Antibody variants against a DUF4388 domain-containing protein

Target, a DUF4388 domain-containing protein from Rhodobacterales: MPVDLFDDQTAGLESPPTRIFEITPDDGTDLPFVTRALNAATSGEVRITTLGGDTATLYVAAGAVIPIRASRVWATGTVASGLRGLL

Starting antibody Fv, numbered sequentially along each chain: VH: QVQLQQSGPRLVRPSQTLSLTCAISGDSVSNRYAFWSWIRQSPSRGLEWLGRTRLDYEWQNYYAVSVKSRITVNPDTSRNQFTLQLNSVTPEDTALYYCARSGDDSGAGDGFGYWGQGTLVTVSS VL: QSALTQPASVSGSPGQSITISCTGTSSDVSNLEAVSWYQQHPDKAPKVLLYDVSKRPSGVSSRFSGSKSGNTASLTISGLQAEDQADYHCSSPNEGNTAVFGGGTKLTVL

A model of the two together, with the target as the first chain:
């Protein structure tokens, strides 16, 4: 187990993510966690609902990390693939 | 203008496979913004969504729990159509079957903006 | 459970306004943000009236409007006309990339 030199610090929303999960876009199911950021393997539109309640489409370039608090990633309007949520 | 034209047999015997085809004009079955669904309607059960296919890097198919063990929805890019295959039918599968399109640029967002004309399929001996 | 409940029938006179409800469970609150409404005349395919609660496709009369409060979506038809006599269905996405329809409402114009 590698040593964490920062384990005595409180994480904030701008801290580097320490957790990751795969996202299956789904029009009928919220994400299991509200994200701090999104990442995609392929470029394209991603339609999301944010923690603030907005539903809109944003463009994610392949490999980019977009900081956003998403609660749902919709299948309708999402064409980017290989989506990941960062926490 | 997107149009959906259905074809297939109207009479099927119990235990056989029901097969229907939905031909697409004015769009491509490979349109990554579109979802291609089958929906049926009966007097006793109303409208019932059955399943869909969509191209998202690869073909993604989802089916209603009630028919998941018996249903297949197949795209056909060479003919620009998609098909319904429902195995082991019973009289309870007698219904008016529709194909439908949803998704961005459909004019209906998350709704079913384009419908086929309907095919009444009767399952009886 | 994700069944959507609609009244079996509603009626109104020409010129009146009527409202048709579509009620889910408490777990359907987010899914109903994508509720859609369909009009169906006898022997015809359904026609989309509204999507995403209140958005109208091109060519749909402004007499049709939609709203949502909690787990109930509503379709309102103002200025009823004889040709509004039809069946009305609601639909929403459901878990696992599926969809559900309400049981349908028969509107009679007296």
């Amino acid at each position: 187990m590698p040593v964490d030199l920062f384990d005595d610090q409180t994480a904030g929303l701008e801290s580097p993510p320490t957790r990751i999960f795969e996202i299956t876009p789904d029009d009928g199911t919220d994400l299991p966690f509200v994200t701090r950021a999104l990442n995609a393997a392929t470029s394209g539109e991603v339609r999301i609902t944010t923690l603030g309640g907005d539903t809109a489409t944003l463009y994610v370039a392949a490999g980019a990390v977009i900081p956003i608090r998403a609660s749902r990633v919709w299948a309708t309007g999402t064409v980017a693939s290989g989506l990941r949520g960062l926490l | 203008q997107v149009q959906l034209q259905q074809s297939g047999p109207r009479l099927v015997r119990p235990s056989q496979t029901l097969s229907l085809t939905c031909a697409i004009s004015g769009d491509s079955v490979s349109n990554r913004y579109a979802f291609w669904s089958w929906i049926r309607q009966s007097p006793s059960r109303g409208l019932e969504w059955l399943g869909r296919t969509r191209l998202d890097y690869e073909w993604q198919n989802y089916y209603a729990v009630s028919v998941k063990s018996r249903i297949t929805v197949n795209p056909d890019t060479s003919r620009n159509q998609f098909t319904l295959q429902l195995n082991s039918v019973t009289p309870e599968d007698t219904a008016l079957y529709y194909c439908a399109r949803s998704g961005d640029d459909s004019g209906a967002g998350d709704g079913f903006g384009y419908w086929g004309q309907g095919t009444l399929v009767t399952v009886s001996s | 459970q994700s069944a959507l409940t609609q009244p079996a029938s509603v009626s109104g006179s020409p010129g009146q306004s009527i409202t048709i409800s579509c009620t889910g469970t408490s777990s359907d609150v987010s899914n109903l943000e994508a509720v859609s409404w369909y009009q169906q005349h006898p022997d015809k395919a359904p026609k989309v009236l509204l999507y995403d609660v209140s958005k109208r496709p091109s060519g749909v009369s402004s007499r049709f409007s939609g709203s949502k409060s909690g787990n109930t979506a509503s379709l309102t038809i103002s200025g009823l006309q004889a040709e509004d006599q039809a069946d009305y269905h609601c639909s929403s996405p459901n878990e696992g990339n599926t969809a559900v329809f309400g049981g349908g409402t028969k509107l009679t114009v007296l």

All structures and binding effects here came from computational prediction, not laboratory measurement.

Round 1 tried VH F35T + VL E95N. Phe35 rested against target Ala75 and Thr76, while Glu95 grazed target Asp26, Gly28 and Thr29. The variant was predicted to perform far worse than the start. It could not be placed reliably on the target; losing the aromatic ring may have hurt, but neither substitution was isolated.

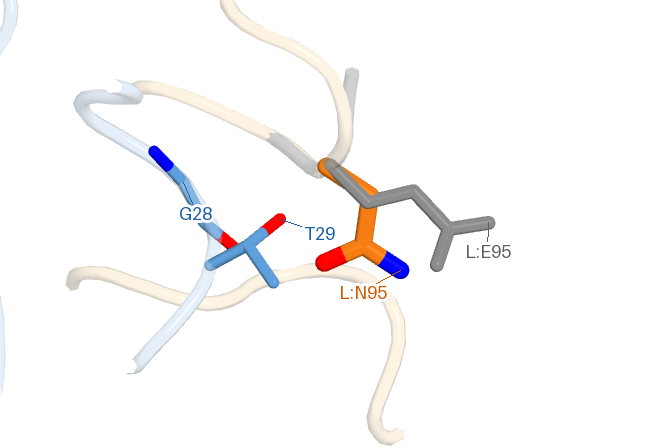
VL E95N overlaid on the earlier pose near Gly28 and Thr29, with the old side chain gray, the new one orange and target residues blue. Only one of the repeated predictions is pictured each time, with dashes for its possible hydrogen bonds; the text goes by what most predictions agree on, which may be fewer bonds.

Round 2 tried VH Y33L. Tyr33 hydrogen-bonded to target Glu45 and lay against Val79. With leucine, the binder was expected to bind about the same, so the start was retained. Leu33 lost the hydrogen bond and only brushed Val79, while VH Asp104 gained contact with target Gly77, perhaps compensating.

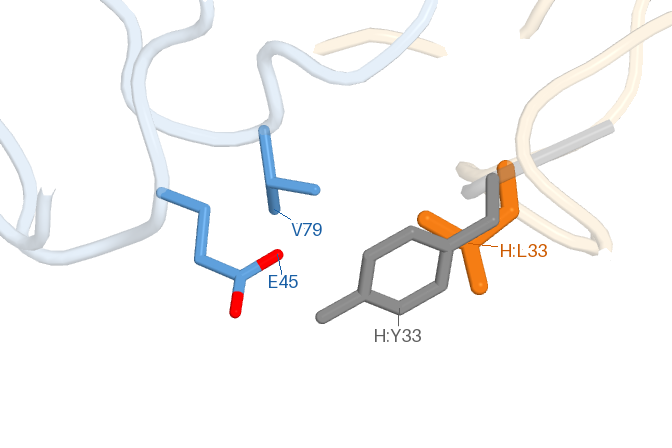
VH Y33L with target Glu45 and Val79.

Round 3 tried VL N97S. Asn97 hydrogen-bonded to the backbone of target Pro25 and lay against Asp26, bonding to it through its own backbone. Compared with the best design so far, serine was at a predicted disadvantage. No dependable binding geometry emerged; serine may be too short to reproduce asparagine's contacts.

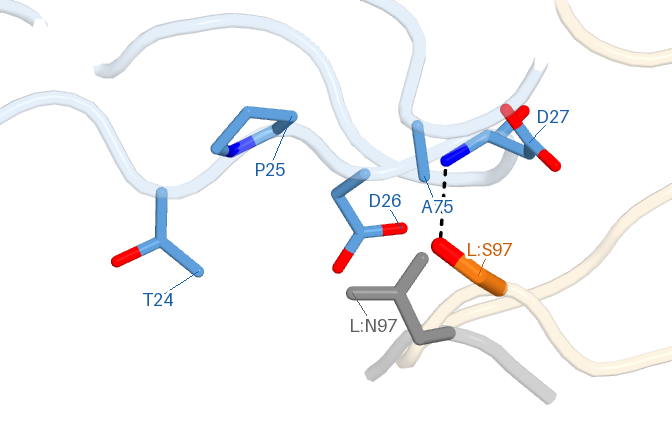
VL N97S with target Pro25, Asp26 and Asp27.

Round 4 combined VL N31W + VL N97Y. Asn31 hydrogen-bonded to target Arg72 and the Gly28 backbone, and Asn97 held target Pro25 and Asp26. Checked in silico, the pair looked like a large downgrade. The complex was uncertain, plausibly because bulky rings replaced small polar groups along the same target loop.

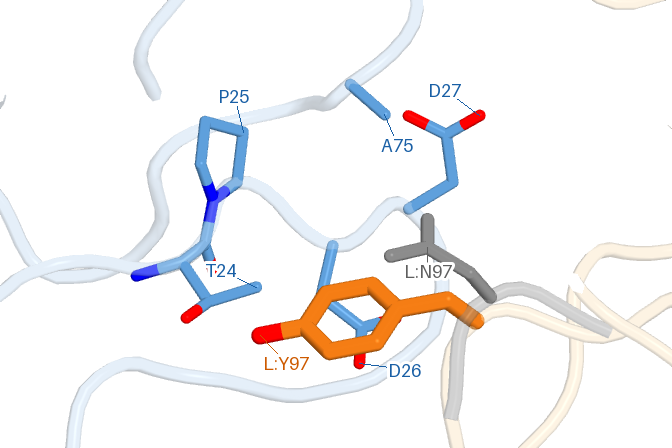
VL N97Y overlaid on the earlier pose near target Pro25 and Asp26.

Round 5 tried VH G103Y, at a glycine lightly touching target Thr76. The variant showed a large loss in predicted affinity. Its placement was unreliable, but a site occupied by glycine may simply lack room for a ring.

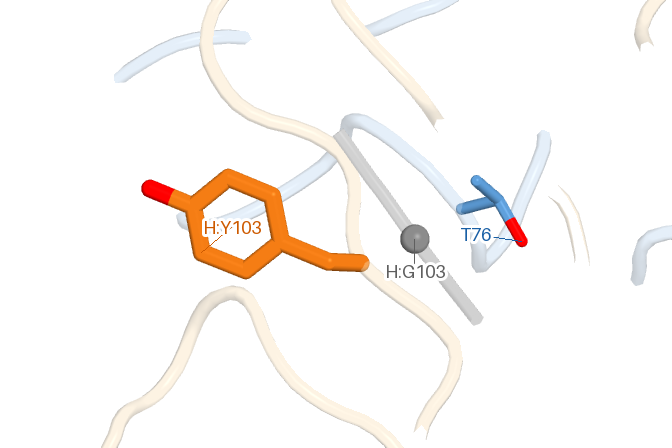
VH G103Y with target Thr76.

Round 6 combined VH R54Q + VL S30A. Arg54 hydrogen-bonded to the backbone of target Thr78, and Ser30 skimmed target Asp30, Arg72 and Trp74. The modelled variant performed far worse than the best design so far. No trustworthy complex resulted. The shorter glutamine may have missed Thr78, although the alanine could also have contributed.

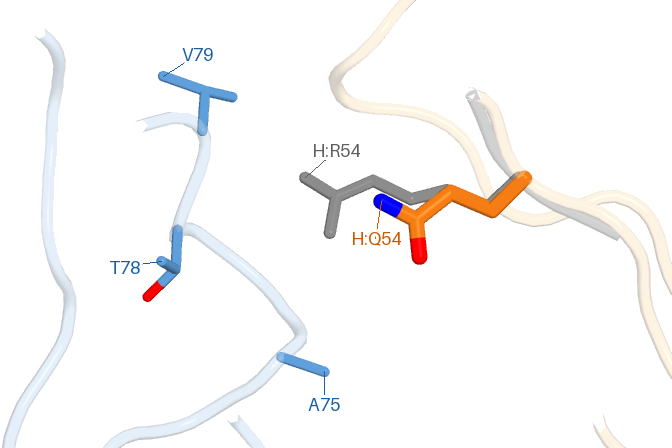
VH R54Q overlaid on the earlier pose near target Ala75, Thr78 and Val79.

Round 7 tried VL N97Y alone, replacing the asparagine that held target Pro25 and Asp26. Given this substitution, the binder was expected to bind far worse. The geometry was again uncertain. Tyrosine thus sufficed for a large loss, leaving the role of VL N31W in round 4 unknown.

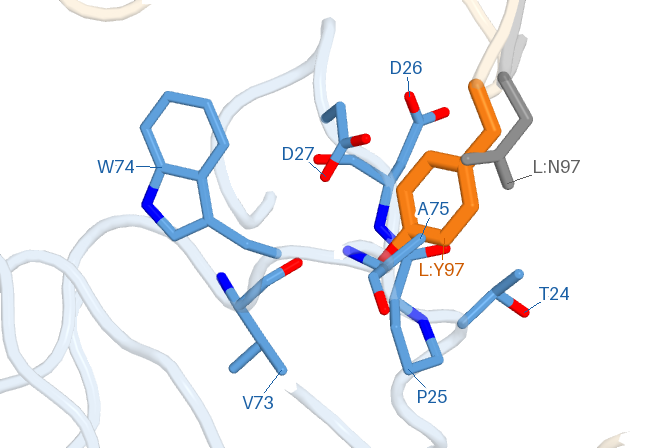
VL N97Y overlaid on the earlier pose near target Pro25, Asp26 and Trp74.

Round 8 tried VL E95K, reversing a charge at the edge of target Asp26, Gly28 and Thr29. Against the best design so far, the predicted advantage went to the variant, which was carried forward. Lys95 made the same light contacts, and VH Tyr33 added packing against target Glu45. No salt bridge appeared, so the likely benefit was a better general charge match with this acidic loop.

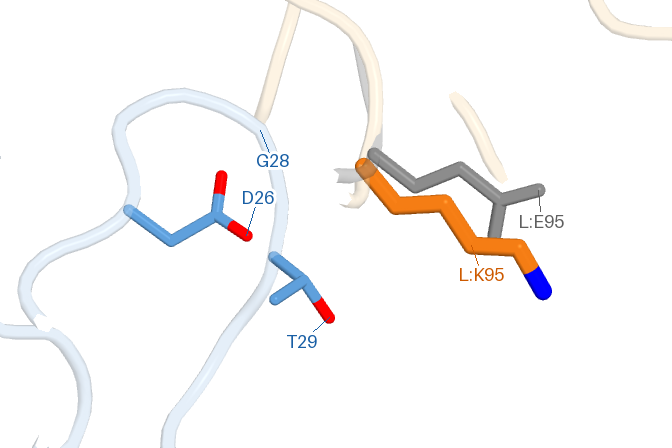
VL E95K with target Asp26, Gly28 and Thr29.

Round 9 tried VL K95Y, replacing that lysine beside target Asp26, Gly28 and Thr29. In silico, this looked like a severe downgrade. The binder found no convincing placement. Since even glutamate had allowed a complex, the ring's bulk probably mattered beyond the lost positive charge.

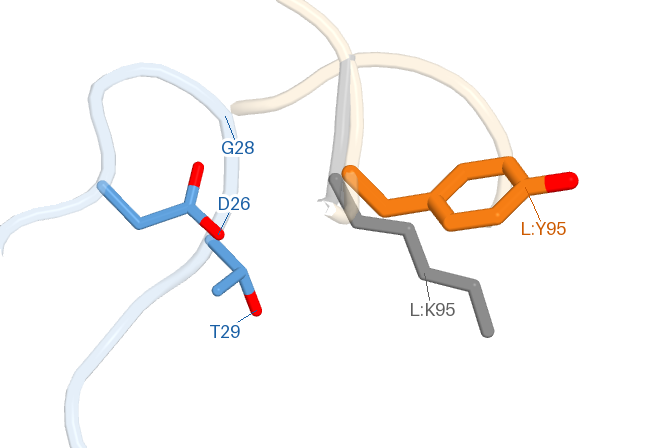
VL K95Y overlaid on the earlier pose near target Asp26, Gly28 and Thr29.

Round 10 combined VL D52E + VL N97I. Asp52 formed a salt bridge with target Arg47, and Asn97 bonded to target Pro25 and Asp26. Computed affinity fell sharply, with no reliable structure. Losing Asn97 could explain this, so the longer acid at position 52 could not be judged.

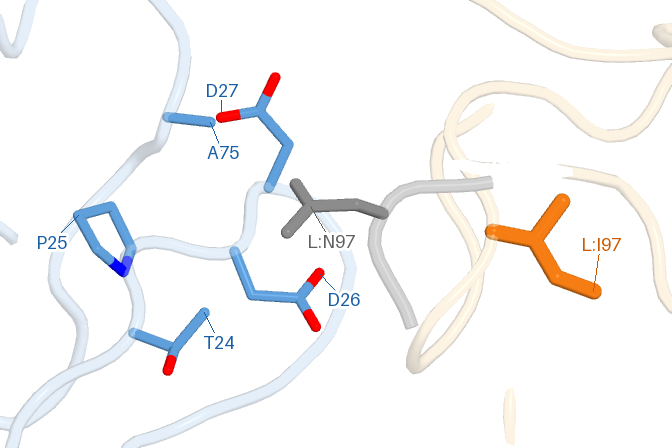
VL N97I overlaid on the earlier pose near target Pro25 and Asp26.

Round 11 tried VH Y57L, at a tyrosine resting on target Thr42. The variant was predicted to perform on par with the best design so far and was not kept. Leu57 lay against target Ser81, which also gained hydrogen bonds from VH Arg32 and VH Asp56. These contacts apparently only offset the one lost.

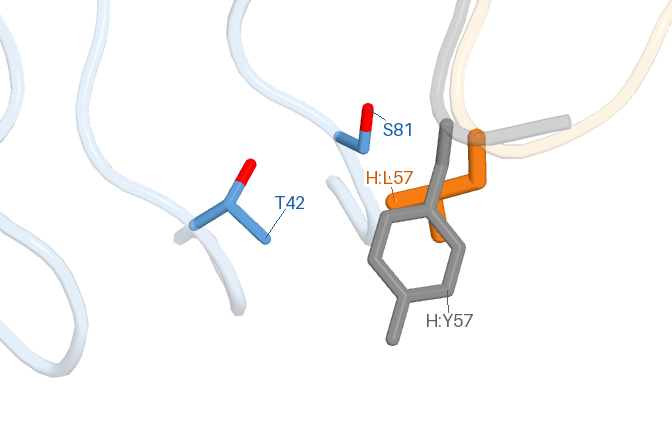
VH Y57L with target Thr42 and Ser81.

Round 12 tried VL N97L, again at the contact with target Pro25 and Asp26. With leucine there, binding was expected to be far weaker, and the complex was poorly defined. Leucine resembles asparagine in size but lacks its amide, suggesting that side-chain hydrogen bonding mattered here.

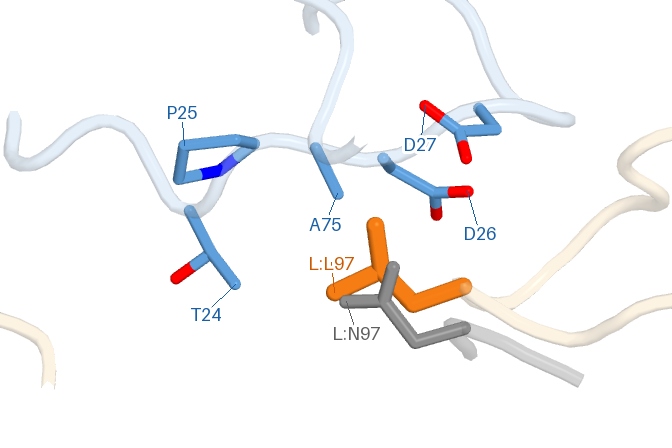
VL N97L with target Pro25, Asp26 and Asp27.

Round 13 tried VH D110T. Asp110 touched and hydrogen-bonded to target Thr76 but sat near the likewise negative target Asp27. The computed comparison favored the variant, which became the best design so far. Thr110 nestled against target Asp27, Trp74 and Thr76; elsewhere, VH Asp104 met target Gly77 and VH Tyr33 lost its packing with target Glu45. Relief of charge repulsion probably outweighed the lost hydrogen bond.

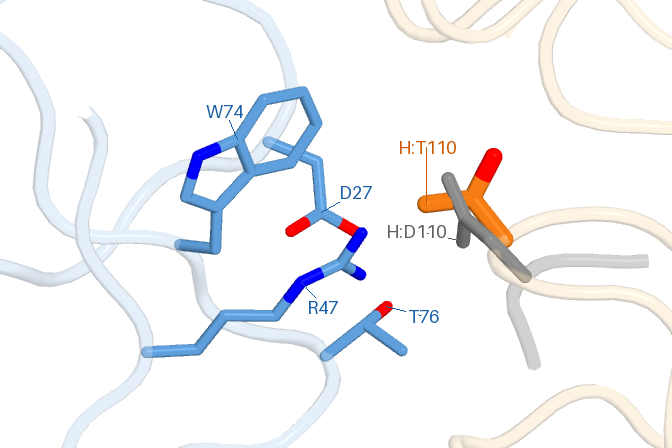
VH D110T with target Asp27, Trp74 and Thr76.

Round 14 combined VH Y57S + VH D104L. Tyr57 now only grazed target Ser81, and Asp104 lay against target Gly77. Checked computationally, the pair looked like an upgrade, and both were carried forward. Ser57 stayed marginal, whereas Leu104 spread across target Arg47, Thr76 and Gly77. That broader packing was a plausible cause, but neither substitution was tested alone.

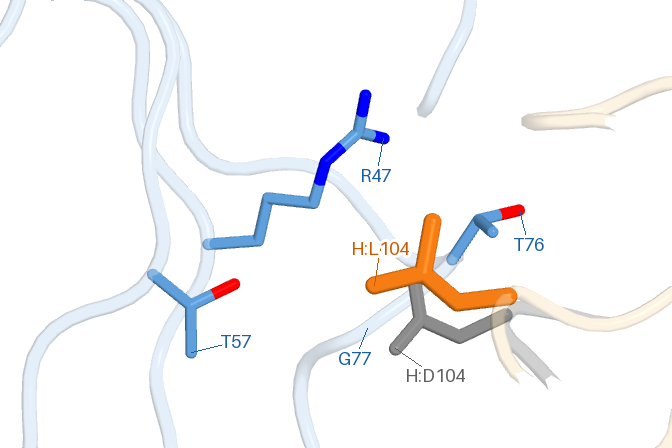
VH D104L with target Arg47, Thr76 and Gly77.

Round 15 combined VH R32K + VL N97D. Arg32 brushed target Val79, while Asn97 now bonded to the backbones of target Pro25 and Asp27, besides holding Asp26. The result was a large loss in modelled affinity, without a credible complex. Aspartate lacks the amide's hydrogen-bond donor and may have been repelled by the acidic loop, though the lysine's share was unknown.

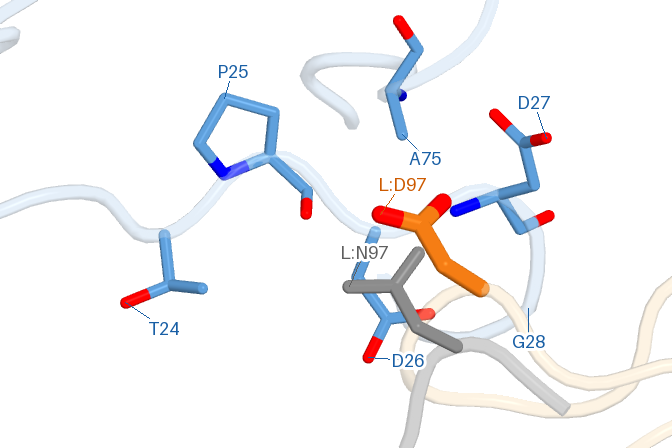
VL N97D overlaid on the earlier pose near target Pro25, Asp26 and Asp27.

Round 16 combined VH Y33L + VH F35V. Tyr33 engaged target Glu45 and Val79, and Phe35 covered target Ala75 and Thr76. In the prediction, the variant performed worse than the best design so far. Leu33 and Val35 kept only glancing contacts with Val79 and Thr76, respectively. VH Arg32 gained packing with target Val79, VH Arg52 a salt bridge to Asp27, and VH Arg54 a hydrogen bond to the Ala75 backbone, evidently without making up the loss. Y33L alone had been about neutral, hinting at Phe35 or the loss of both rings, although that test used an earlier design.

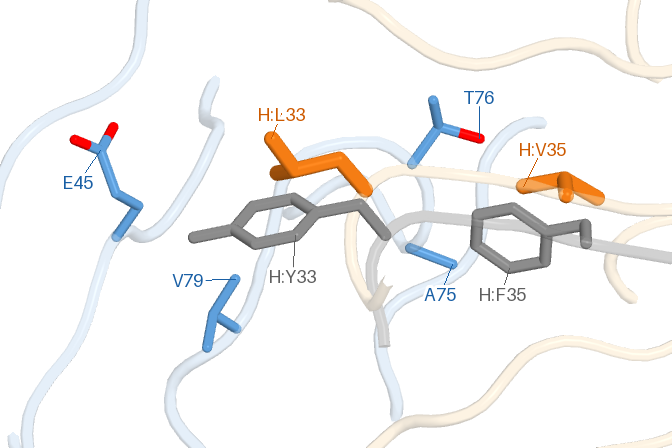
VH Y33L + VH F35V with target Glu45, Ala75, Thr76 and Val79.

Round 17 combined VH R52Y + VL P93G. Arg52 lightly touched target Asp27 and Ala75, and Pro93 sat against Asp27. Given both substitutions, the binder was expected to bind far worse. Its position was unresolved; added bulk, lost positive charge or a more flexible loop could each have contributed.

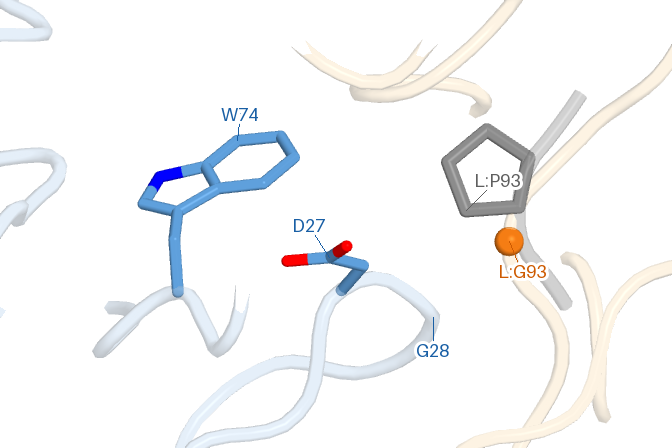
VL P93G with target Asp27, Gly28 and Trp74.

Round 18 combined VL S30R + VL G96S. Ser30 skimmed target Asp30 and Arg72, and the Gly96 backbone hydrogen-bonded to target Asp26. The predicted comparison with the best design so far was roughly a tie, so neither was kept. Arg30 formed a salt bridge with Asp30 but approached the positive Arg72, effects that may have cancelled. Ser96 made backbone hydrogen bonds to target Asp26 and Thr29.

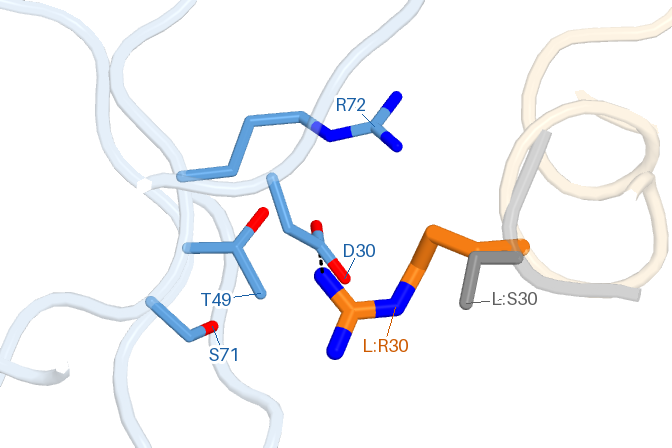
VL S30R with target Asp30 and Arg72.

The best design overall came from round 14 and carried VH Y57S + VH D104L + VH D110T + VL E95K. It was predicted to bind far better than the start, with a confidently modelled interface.

Its sequence: VH: QVQLQQSGPRLVRPSQTLSLTCAISGDSVSNRYAFWSWIRQSPSRGLEWLGRTRLDSEWQNYYAVSVKSRITVNPDTSRNQFTLQLNSVTPEDTALYYCARSGLDSGAGTGFGYWGQGTLVTVSS VL: QSALTQPASVSGSPGQSITISCTGTSSDVSNLEAVSWYQQHPDKAPKVLLYDVSKRPSGVSSRFSGSKSGNTASLTISGLQAEDQADYHCSSPNKGNTAVFGGGTKLTVL

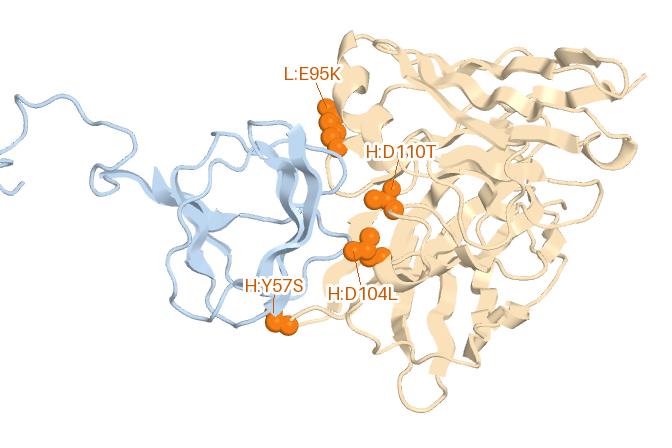
The final complex, with the target pale blue, the binder pale orange and side chains that differ from the start as orange spheres.

The predictions favored a binder that engaged two target loops with different chemistry. Along the acidic loop around Asp26, they favored compact hydrogen-bonding residues, above all VL Asn97, which no tested replacement matched. VL Asn31, Pro93 and the Gly96 backbone supported that contact. Nearby, lysine was preferred to glutamate at VL 95, and threonine to aspartate at VH 110.

Along target Trp74 to Val79, the favored design relied on close packing from aromatic VH Phe35 and Tyr33, aliphatic VH Leu104, and small VH Thr110 and VL Ala34, with VH Arg54 reaching the target backbone. VH 33 and VH 57 each tolerated leucine. The predictions argued against acids facing the acidic loop, rings at VH 103 or VL 95, replacing VL Asn97, and removing the rings at VH 33 and VH 35 together.